# Shaping a nanobody against an MGMT family protein

The target is an MGMT family protein from Verrucomicrobiae.

Target sequence: MAAAGSEASERLRAEVLRLVALIPEGRFTTYGSIAFRLKVNPRRVAWFLARLSPEEAGVLPWHRVVAAEGRISRGMDPALRAEQQELLEAEGLEIDGKGFVLDPDRHFHAIRS

Starting nanobody: QVQLQESGGGLVQPGGSLRLSCAASGTISNILVMGWYRQAPGKERELVASITWRDRTGYAESVEGRFTISRDNVKNTLYLQMNSLKPEDTAMYYCRDTGKGSWGQGTQVTVSS

Computed backbone of the complex, before any changes:
């Protein structure tokens, strides 16, 4: 396979996007939860989501993936953080001044097998 | 990869204005988020402004209200309008696809009496 590493990365990307697509409106999951299910580093999940095309970002609920404890990631671009917060608030979540989703246990989506 | 070329820098007096341009070799409407960064002598590069594919913008606190980021998808060009310039804005300015890409050569902005 001339691009075996590339094929593995494409397969992993597809699995990340599939799990993200299943997150219901009004709920969130974390980079860590997806990463744990797929046996990868959470930074790898964040890496794929940061590289979505605009078309993918328009149909995939990327905004429903946040950092631990329901925090909008501080490593995310500021304009993209604003997009994520706006989209989550439109779905009924409240975000505090430090970027945490309030009442996170009520809104959490567990990643299932 | 999209290649980016900065221009429009120069020497201006305090209170003056400049408009920086960032010409792209490819289609910028396919870029999730783009940004302007700056680096003053002896300092780390810092984000100045960013813009998403939906034209959501974000600004560093130090430039908010004075700088405006925008883009023209037809001309494949990113802009930074800088008004009310201060000596503290003196830096090399760079544009970048924040999800990927390399740093360009930059364009120097010097604000001095």
């Amino acid at each position: 396979m001339a691009a075996a590493g590339s094929e593995a990365s494409e397969r992993l990307r597809a699995e990340v996007l599939r799990l993200v697509a299943l997150i219901p409106e009004g709920r969130f999951t974390t980079y860590g939860s997806i990463a744990f299910r797929l046996k990868v580093n959470p930074r790898r999940v964040a890496w794929f989501l940061a590289r979505l095309s605009p078309e993918e970002a328009g149909v995939l609920p990327w905004h429903r993936v946040v950092a631990a404890e329901g925090r909008i990631s501080r490593g995310m671009d500021p304009a993209l953080r604003a997009e994520q917060q706006e989209l989550l608030e439109a779905e009924g979540l409240e975000i505090d001044g430090k970027g945490f989703v309030l009442d996170p246990d009520r809104h959490f989506h567990a990643i299932r097998s | 990869q999209v290649q980016l070329q900065e221009s429009g820098g120069g020497l201006v007096q305090p209170g003056g204005s400049l408009r920086l341009s960032c010409a792209a070799s490819g289609t910028i409407s396919n870029i999730l988020v783009m940004g302007w960064y700056r680096q003053a002598p002896g300092k780390e590069r810092e984000l100045v402004a960013s813009i998403t594919w939906r034209d959501r913008t974000g600004y560093a606190e130090s430039v908010e209200g004075r700088f405006t980021i925008s883009r023209d998808n037809v001309k494949n060009t990113l802009y930074l309008q800088m008004n009310s310039l201060k000596p503290e804005d003196t830096a090399m300015y760079y544009c970048r696809d924040t999800g990927k890409g390399s740093w360009g050569q930059g364009t120097q902005v010097t604000v001095s009496s």

The site is mostly helical. One stretch of the target carries Arg51, Pro54, Ala57 and Trp62. Another runs from the loop residue Asp77 into a helix bearing Pro78, Ala79, Leu80, Ala82, Glu83 and Glu86. Every structure and binding outcome described here is computed rather than measured.

The nanobody meets this site mainly through CDR2, one of its three binding loops. Numbering is sequential along each chain, not by an antibody scheme, and residues below belong to the binder unless identified as the target's. Each mutant is made from the parent sequence, the best design so far, and compared with it.

## The acidic helix and its surroundings

Arg54 in CDR2 lies against target Glu83 and forms a salt bridge with it. What does glutamine in place of Arg54 do?

Result: The mutation is predicted to be very harmful. No reliable binding arrangement emerges. Glutamine can form hydrogen bonds but is neutral, so the missing positive charge is a likely cause.

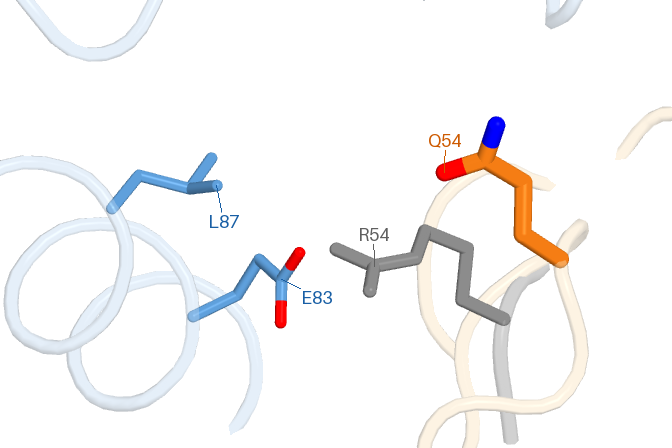
Glutamine in place of Arg54, with the old side chain gray, the new one orange, and target Glu83 and Leu87 blue. Throughout, dashed lines are the polar contacts of just the one model drawn; the text counts only contacts that most of the models share.

Leu32 in CDR1 only grazes the target around Pro54, Ala57 and Leu80, and Gly58 in CDR2 just reaches target Ala79. What follows from phenylalanine in place of Leu32 and asparagine in place of Gly58?

Result: This mutant is predicted to bind more tightly and becomes the parent sequence. Phe32 rests against target Ala57, Trp62 and Leu80, and Asn58 against target Pro78 and Ala79. Fuller packing may explain the gain, though neither mutation can be credited alone.

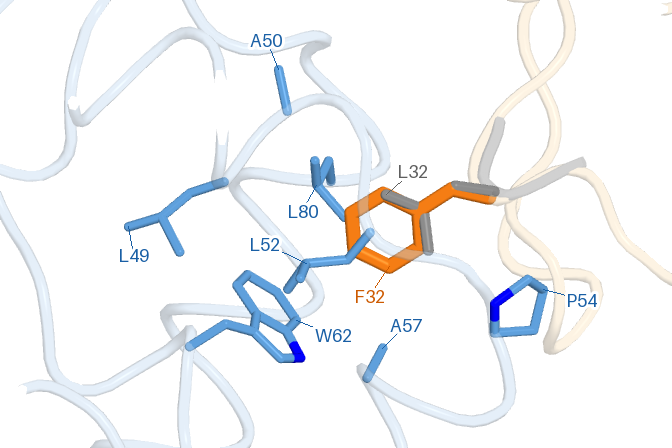
Phenylalanine in place of Leu32, near target Ala57, Trp62 and Leu80.

Lys100 in CDR3 leans on target Arg51. How does glutamate in place of Lys100 fare?

Result: It is expected to reduce affinity. Although opposite charges attract, Glu100 hardly reaches the arginine. The shorter side chain may give up packing without gaining a salt bridge.

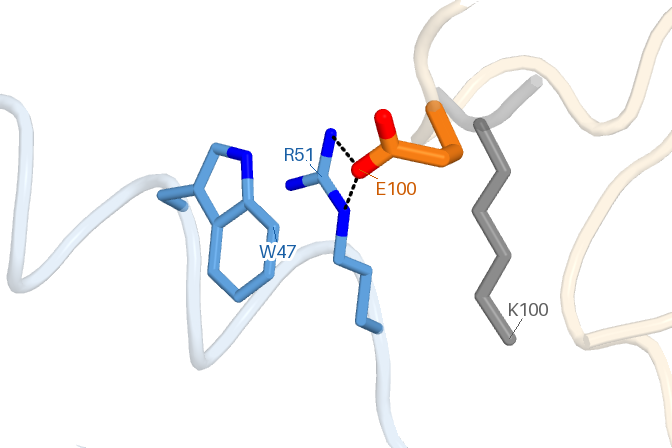
Glutamate in place of Lys100, with target Trp47 and Arg51.

In this parent, Arg54 forms salt bridges with target Glu83 and Glu86. What happens with serine in place of Arg54?

Result: The mutant is expected to be a much weaker binder. Ser54 makes a hydrogen bond to target Glu83, but Arg56 loses its salt bridge to that residue, and Trp53 trades contact with target Trp62 for target Gly58. Removing the arginine probably costs charge pairing and unsettles its neighbours.

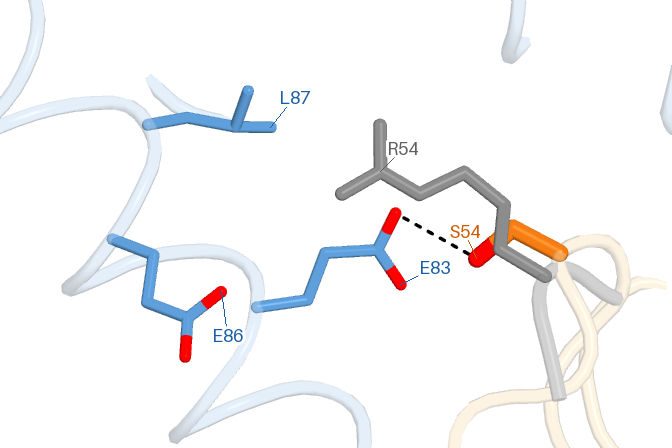
Serine in place of Arg54, beside target Glu83, Glu86 and Leu87.

Asn58 sits against target Pro78 and Ala79. What is the effect of phenylalanine in place of Asn58?

Result: The mutation is predicted to be helpful and is carried forward. Phe58 touches the same residues. Proline and alanine offer a nonpolar surface, which probably suits an aromatic ring better than a polar amide.

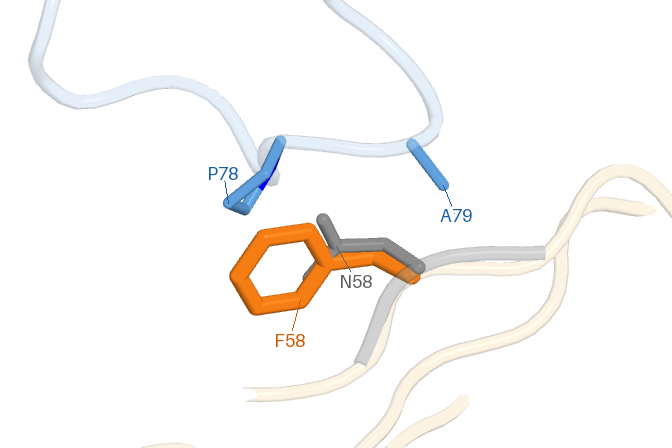
Phenylalanine in place of Asn58, beside target Pro78 and Ala79.

Arg54 pairs with target Glu83, while Thr57 only brushes target Ala79. What about histidine in place of Arg54 together with leucine in place of Thr57?

Result: The pair is predicted to impair binding. His54 hydrogen-bonds to target Glu83, but Thr52 and Arg56 lose their bonds to it, and Trp53 leaves target Trp62. Leu57 remains marginal. Histidine is mostly neutral, so lost charge is again plausible, although the leucine may contribute.

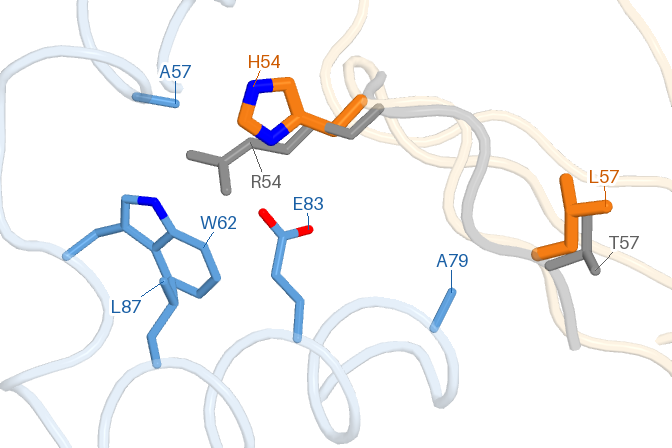
Histidine in place of Arg54 and leucine in place of Thr57, with target Trp62, Ala79 and Glu83.

Phe32 contacts target Ala57, Trp62 and Leu80. Thr52 fits against target Ala79 and Leu80 and hydrogen-bonds to target Glu83. What comes of tyrosine in place of Phe32 and asparagine in place of Thr52?

Result: The mutant is predicted to bind far more weakly, and it cannot be placed on the target with confidence. Both mutations add polarity beside nonpolar surfaces, which may be costly, but their effects cannot be separated.

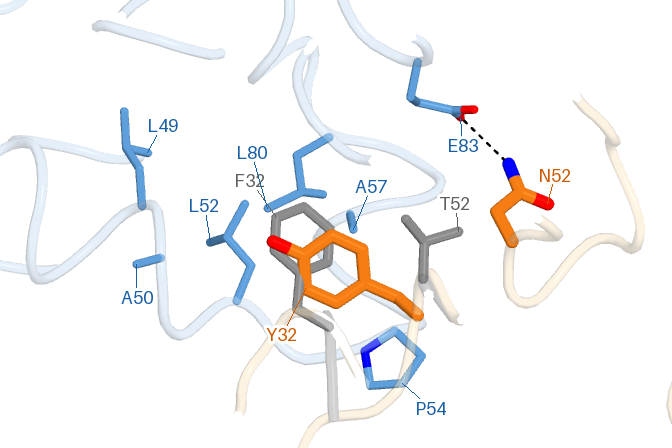
Tyrosine in place of Phe32 and asparagine in place of Thr52, near target Ala57, Leu80 and Glu83.

## Around target Asp77, Pro78 and Arg51

Ser50 in CDR2 hydrogen-bonds to target Asp77, and Phe58 covers target Pro78 and Ala79. How does the binder respond to glycine in place of Ser50 and valine in place of Phe58?

Result: Together they are expected to reduce affinity sharply, leaving no dependable model of the complex. Glycine has no hydroxyl to offer the aspartate and valine has less reach than the ring, so either loss could matter.

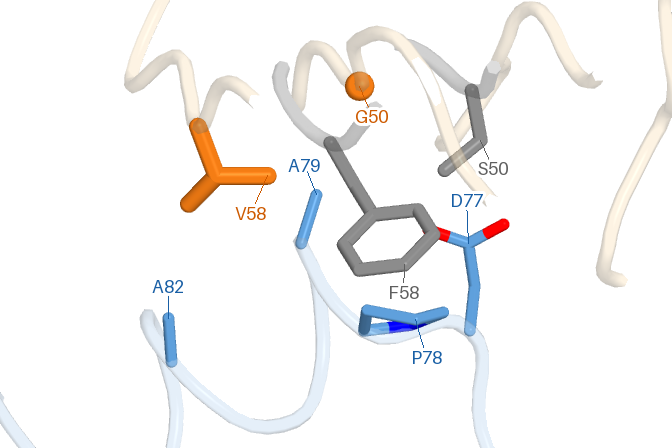
Glycine in place of Ser50 and valine in place of Phe58, with target Asp77, Pro78 and Ala79.

Gly99 now only skims target Arg51, while Lys100 lies against it, bringing two positive charges close. What do aspartate in place of Gly99 and tyrosine in place of Lys100 do?

Result: This mutant is expected to be a weaker binder. Tyr100 still rests on the arginine, but Asp99 finds no lasting partner. As with Glu100, an added acid forms no salt bridge, perhaps because it is poorly positioned.

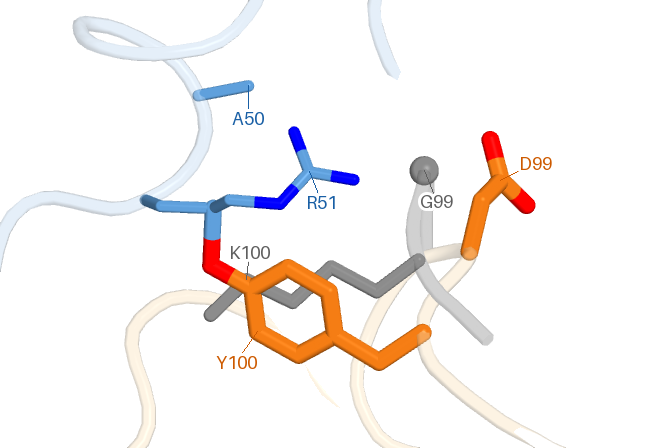
Aspartate in place of Gly99 and tyrosine in place of Lys100, near target Ala50 and Arg51.

Ser50 offers its hydrogen bond to target Asp77. What changes with threonine in place of Ser50, which adds a methyl group?

Result: The mutation is predicted to impair binding severely. Thr50 keeps the hydrogen bond and also presses against the aspartate, while Thr98 loses contact with it and Val33 gains contact with target Leu80. These shifts do not explain so large a drop, though room for a branched side chain may be limited.

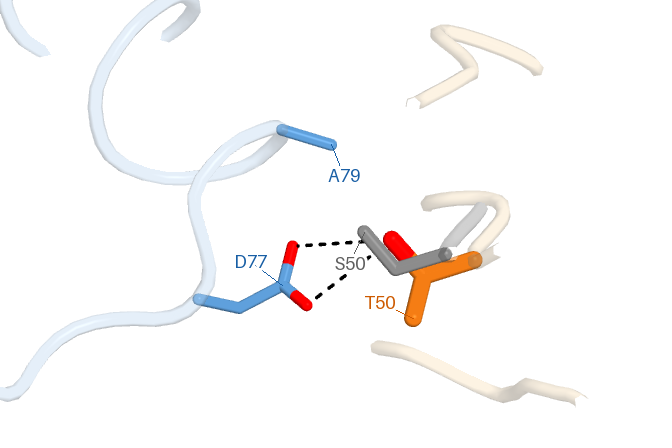
Threonine in place of Ser50, beside target Asp77 and Ala79.

Phe58 lies over target Pro78 and Ala79. How does tyrosine in place of Phe58 compare?

Result: The mutation is predicted to be harmless, with about the same binding, and the parent sequence keeps phenylalanine. Tyr58 covers the same residues, although Thr98 loses touch with target Asp77. The ring seems to matter more than the added hydroxyl.

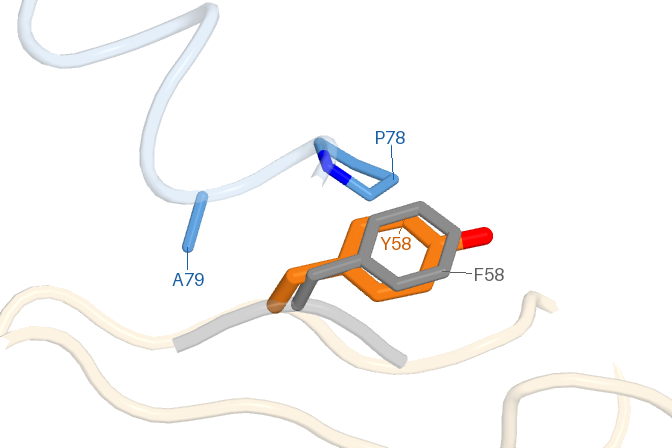
Tyrosine in place of Phe58, beside target Pro78 and Ala79.

## The CDR2 face

Arg54 still rests on target Glu83 in a salt bridge. What does serine in place of Arg54 do in a parent carrying Phe58?

Result: The mutant is predicted to bind more weakly. Ser54 again hydrogen-bonds to the glutamate, Arg56 again loses its salt bridge there, and Thr98 leaves target Asp77. The penalty is milder than before, but a neutral hydrogen bond still appears a poor substitute for a charge pair.

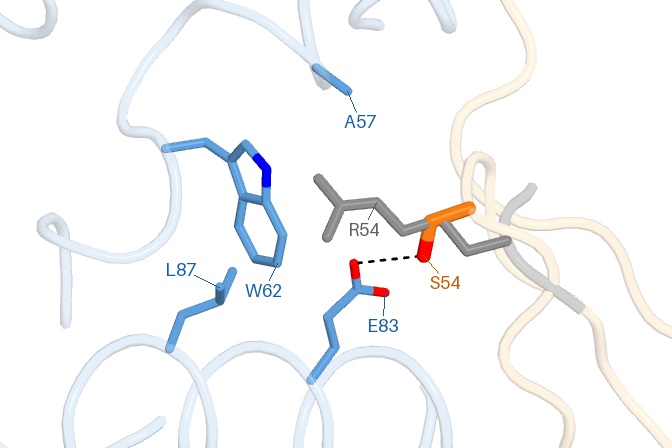
Serine in place of Arg54, with target Ala57, Trp62, Glu83 and Leu87.

Ser50 bonds to target Asp77. Arg56 stretches along target Ala79, Ala82 and Glu83, forming salt bridges with target Glu83 and Glu86. What follows from alanine in place of Ser50 and glycine in place of Arg56?

Result: The combination is predicted to be very harmful, and no trustworthy complex emerges. It removes a hydroxyl and a positive charge that both face target acids, and glycine may also loosen the loop. The share of each mutation is unknown.

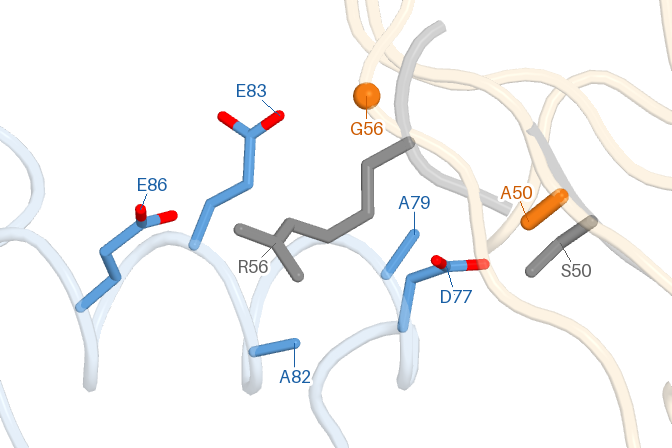
Alanine in place of Ser50 and glycine in place of Arg56, near target Asp77, Glu83 and Glu86.

Trp53 spans target Pro54, Ala57, Trp62 and Leu80. What happens with histidine in place of Trp53?

Result: It is expected to reduce affinity. His53 holds on to target Pro54 alone, while Arg56 loses its salt bridge to target Glu83 and Thr98 its contact with target Asp77. The smaller, more polar ring probably cannot cover this hydrophobic patch.

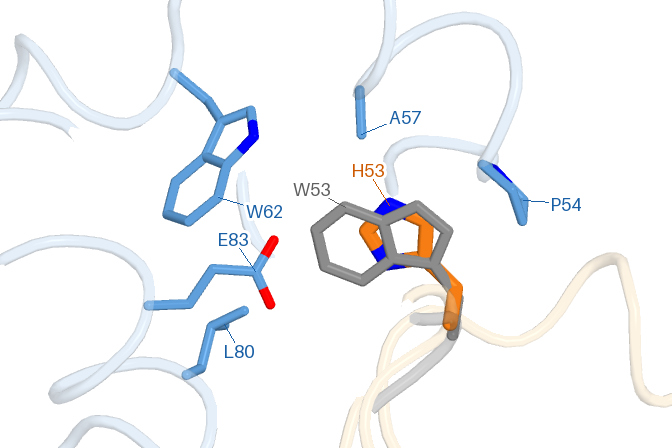
Histidine in place of Trp53, with target Pro54, Ala57, Trp62 and Leu80.

Thr52 nestles against target Ala79 and Leu80 while hydrogen-bonding to target Glu83. How does tryptophan in place of Thr52 fare?

Result: A far weaker binder is expected, with no clear placement on the target. The bulky ring probably does not fit where threonine sits, and it lacks the hydroxyl.

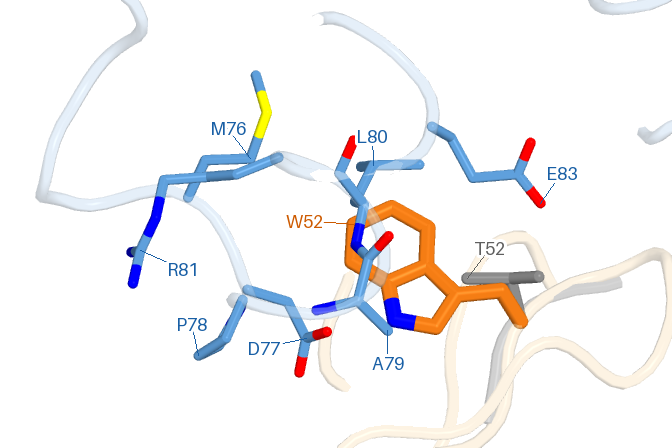
Tryptophan in place of Thr52, overlaid on the parent's pose near target Ala79, Leu80 and Glu83.

## CDR1 and its neighbouring loops

Phe32 lies against target Ala57, Trp62 and Leu80, and Thr98 in CDR3 against target Asp77. What is the effect of leucine in place of Phe32 with isoleucine in place of Thr98?

Result: The pair is expected to enhance affinity, and this mutant becomes the parent sequence. Leu32, the starting residue, now rests on target Pro54, and Ile98 contacts target Asp77. The contacts do not explain the gain or assign it to either mutation, but they suggest that a ring at position 32 is dispensable.

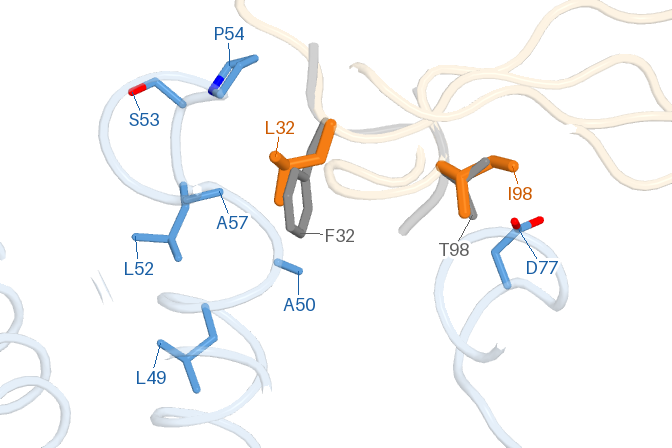
Leucine in place of Phe32 and isoleucine in place of Thr98, with target Pro54, Ala57 and Asp77.

Leu32 touches target Pro54, while Thr52 contacts target Ala79 and Glu83, hydrogen-bonding to the latter. What comes of threonine in place of Leu32 and tyrosine in place of Thr52?

Result: These mutations are predicted to impair binding greatly, and the binder's position becomes uncertain. Crowding at position 52 would fit the tryptophan result, though the loss of Leu32 may add to it.

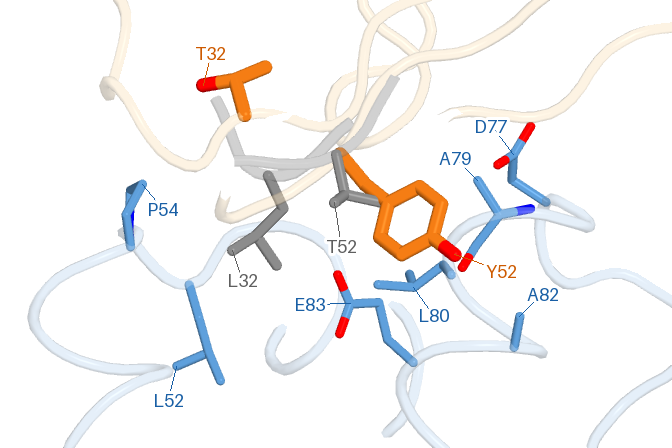
Threonine in place of Leu32 and tyrosine in place of Thr52, overlaid on the parent's pose near target Pro54, Ala79 and Glu83.

Thr52 and Arg54 both engage target Glu83, by a hydrogen bond and a salt bridge respectively. What about isoleucine in place of Thr52 and tyrosine in place of Arg54?

Result: The mutant is predicted to bind much more weakly, without a convincing bound structure. A likely reason is that the glutamate loses a hydroxyl partner and a positive charge at once.

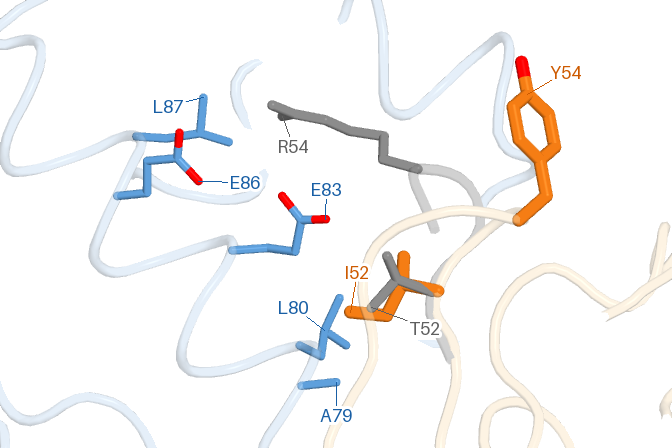
Isoleucine in place of Thr52 and tyrosine in place of Arg54, near target Ala79, Glu83 and Glu86.

Leu32 rests on target Pro54, and Val33 on target Asp77. What do tryptophan in place of Leu32 and histidine in place of Val33 do?

Result: They are predicted to be very harmful. Trp32 still meets target Pro54, and His33 contacts target Asp77 and Leu80, hydrogen-bonding to the aspartate. Yet target Glu83 loses its packing with Thr52 and its salt bridge with Arg56. The larger CDR1 residues may gain contacts at the expense of CDR2.

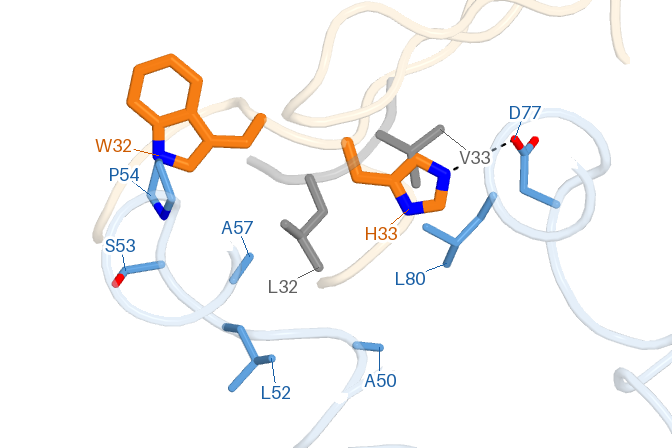
Tryptophan in place of Leu32 and histidine in place of Val33, with target Pro54, Asp77 and Leu80.

## The whole interface

The best design differs from the start by phenylalanine in place of Gly58 and isoleucine in place of Thr98. It is predicted to bind far more tightly than the starting nanobody, and its interface is modelled with confidence.

Final sequence: QVQLQESGGGLVQPGGSLRLSCAASGTISNILVMGWYRQAPGKERELVASITWRDRTFYAESVEGRFTISRDNVKNTLYLQMNSLKPEDTAMYYCRDIGKGSWGQGTQVTVSS

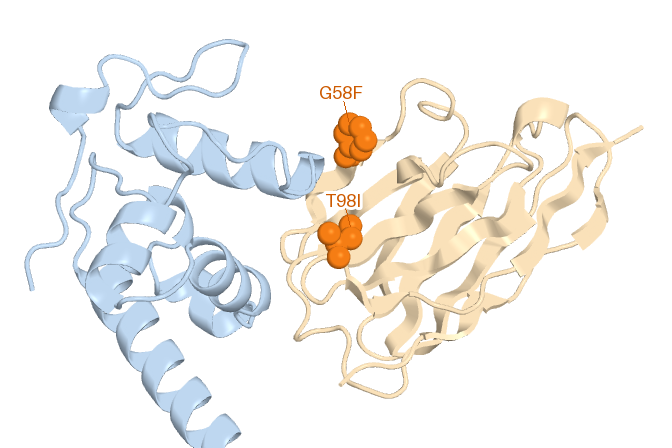
The final complex, with the target pale blue, the binder pale orange, and the changed side chains Phe58 and Ile98 as orange spheres.

The predictions favor an interface carried by CDR2. Facing the target's acids, they favor small hydroxyl residues and long positive ones: Ser50 for target Asp77, Thr52 and Arg54 for target Glu83, and Arg56 for target Glu83 and Glu86. The case for Arg56 rests on its contacts and a double mutant.

On the nonpolar patches, they favor aromatic rings: Trp53 across target Pro54, Ala57, Trp62 and Leu80, and phenylalanine or tyrosine at position 58 over target Pro78 and Ala79. Leu32 and Ile98 are favored as a pair. Val33 and Leu47 add packing on target Asp77 and Pro78, and the backbone of Gly99 hydrogen-bonds to target Arg51.

The predictions argue against neutral residues at position 54, bulky ones at 52, a smaller polar ring at 53 and even an extra methyl at 50. They also disfavor enlarging positions 32 and 33 together, and the mutants that put an acid at 99 or 100 near target Arg51.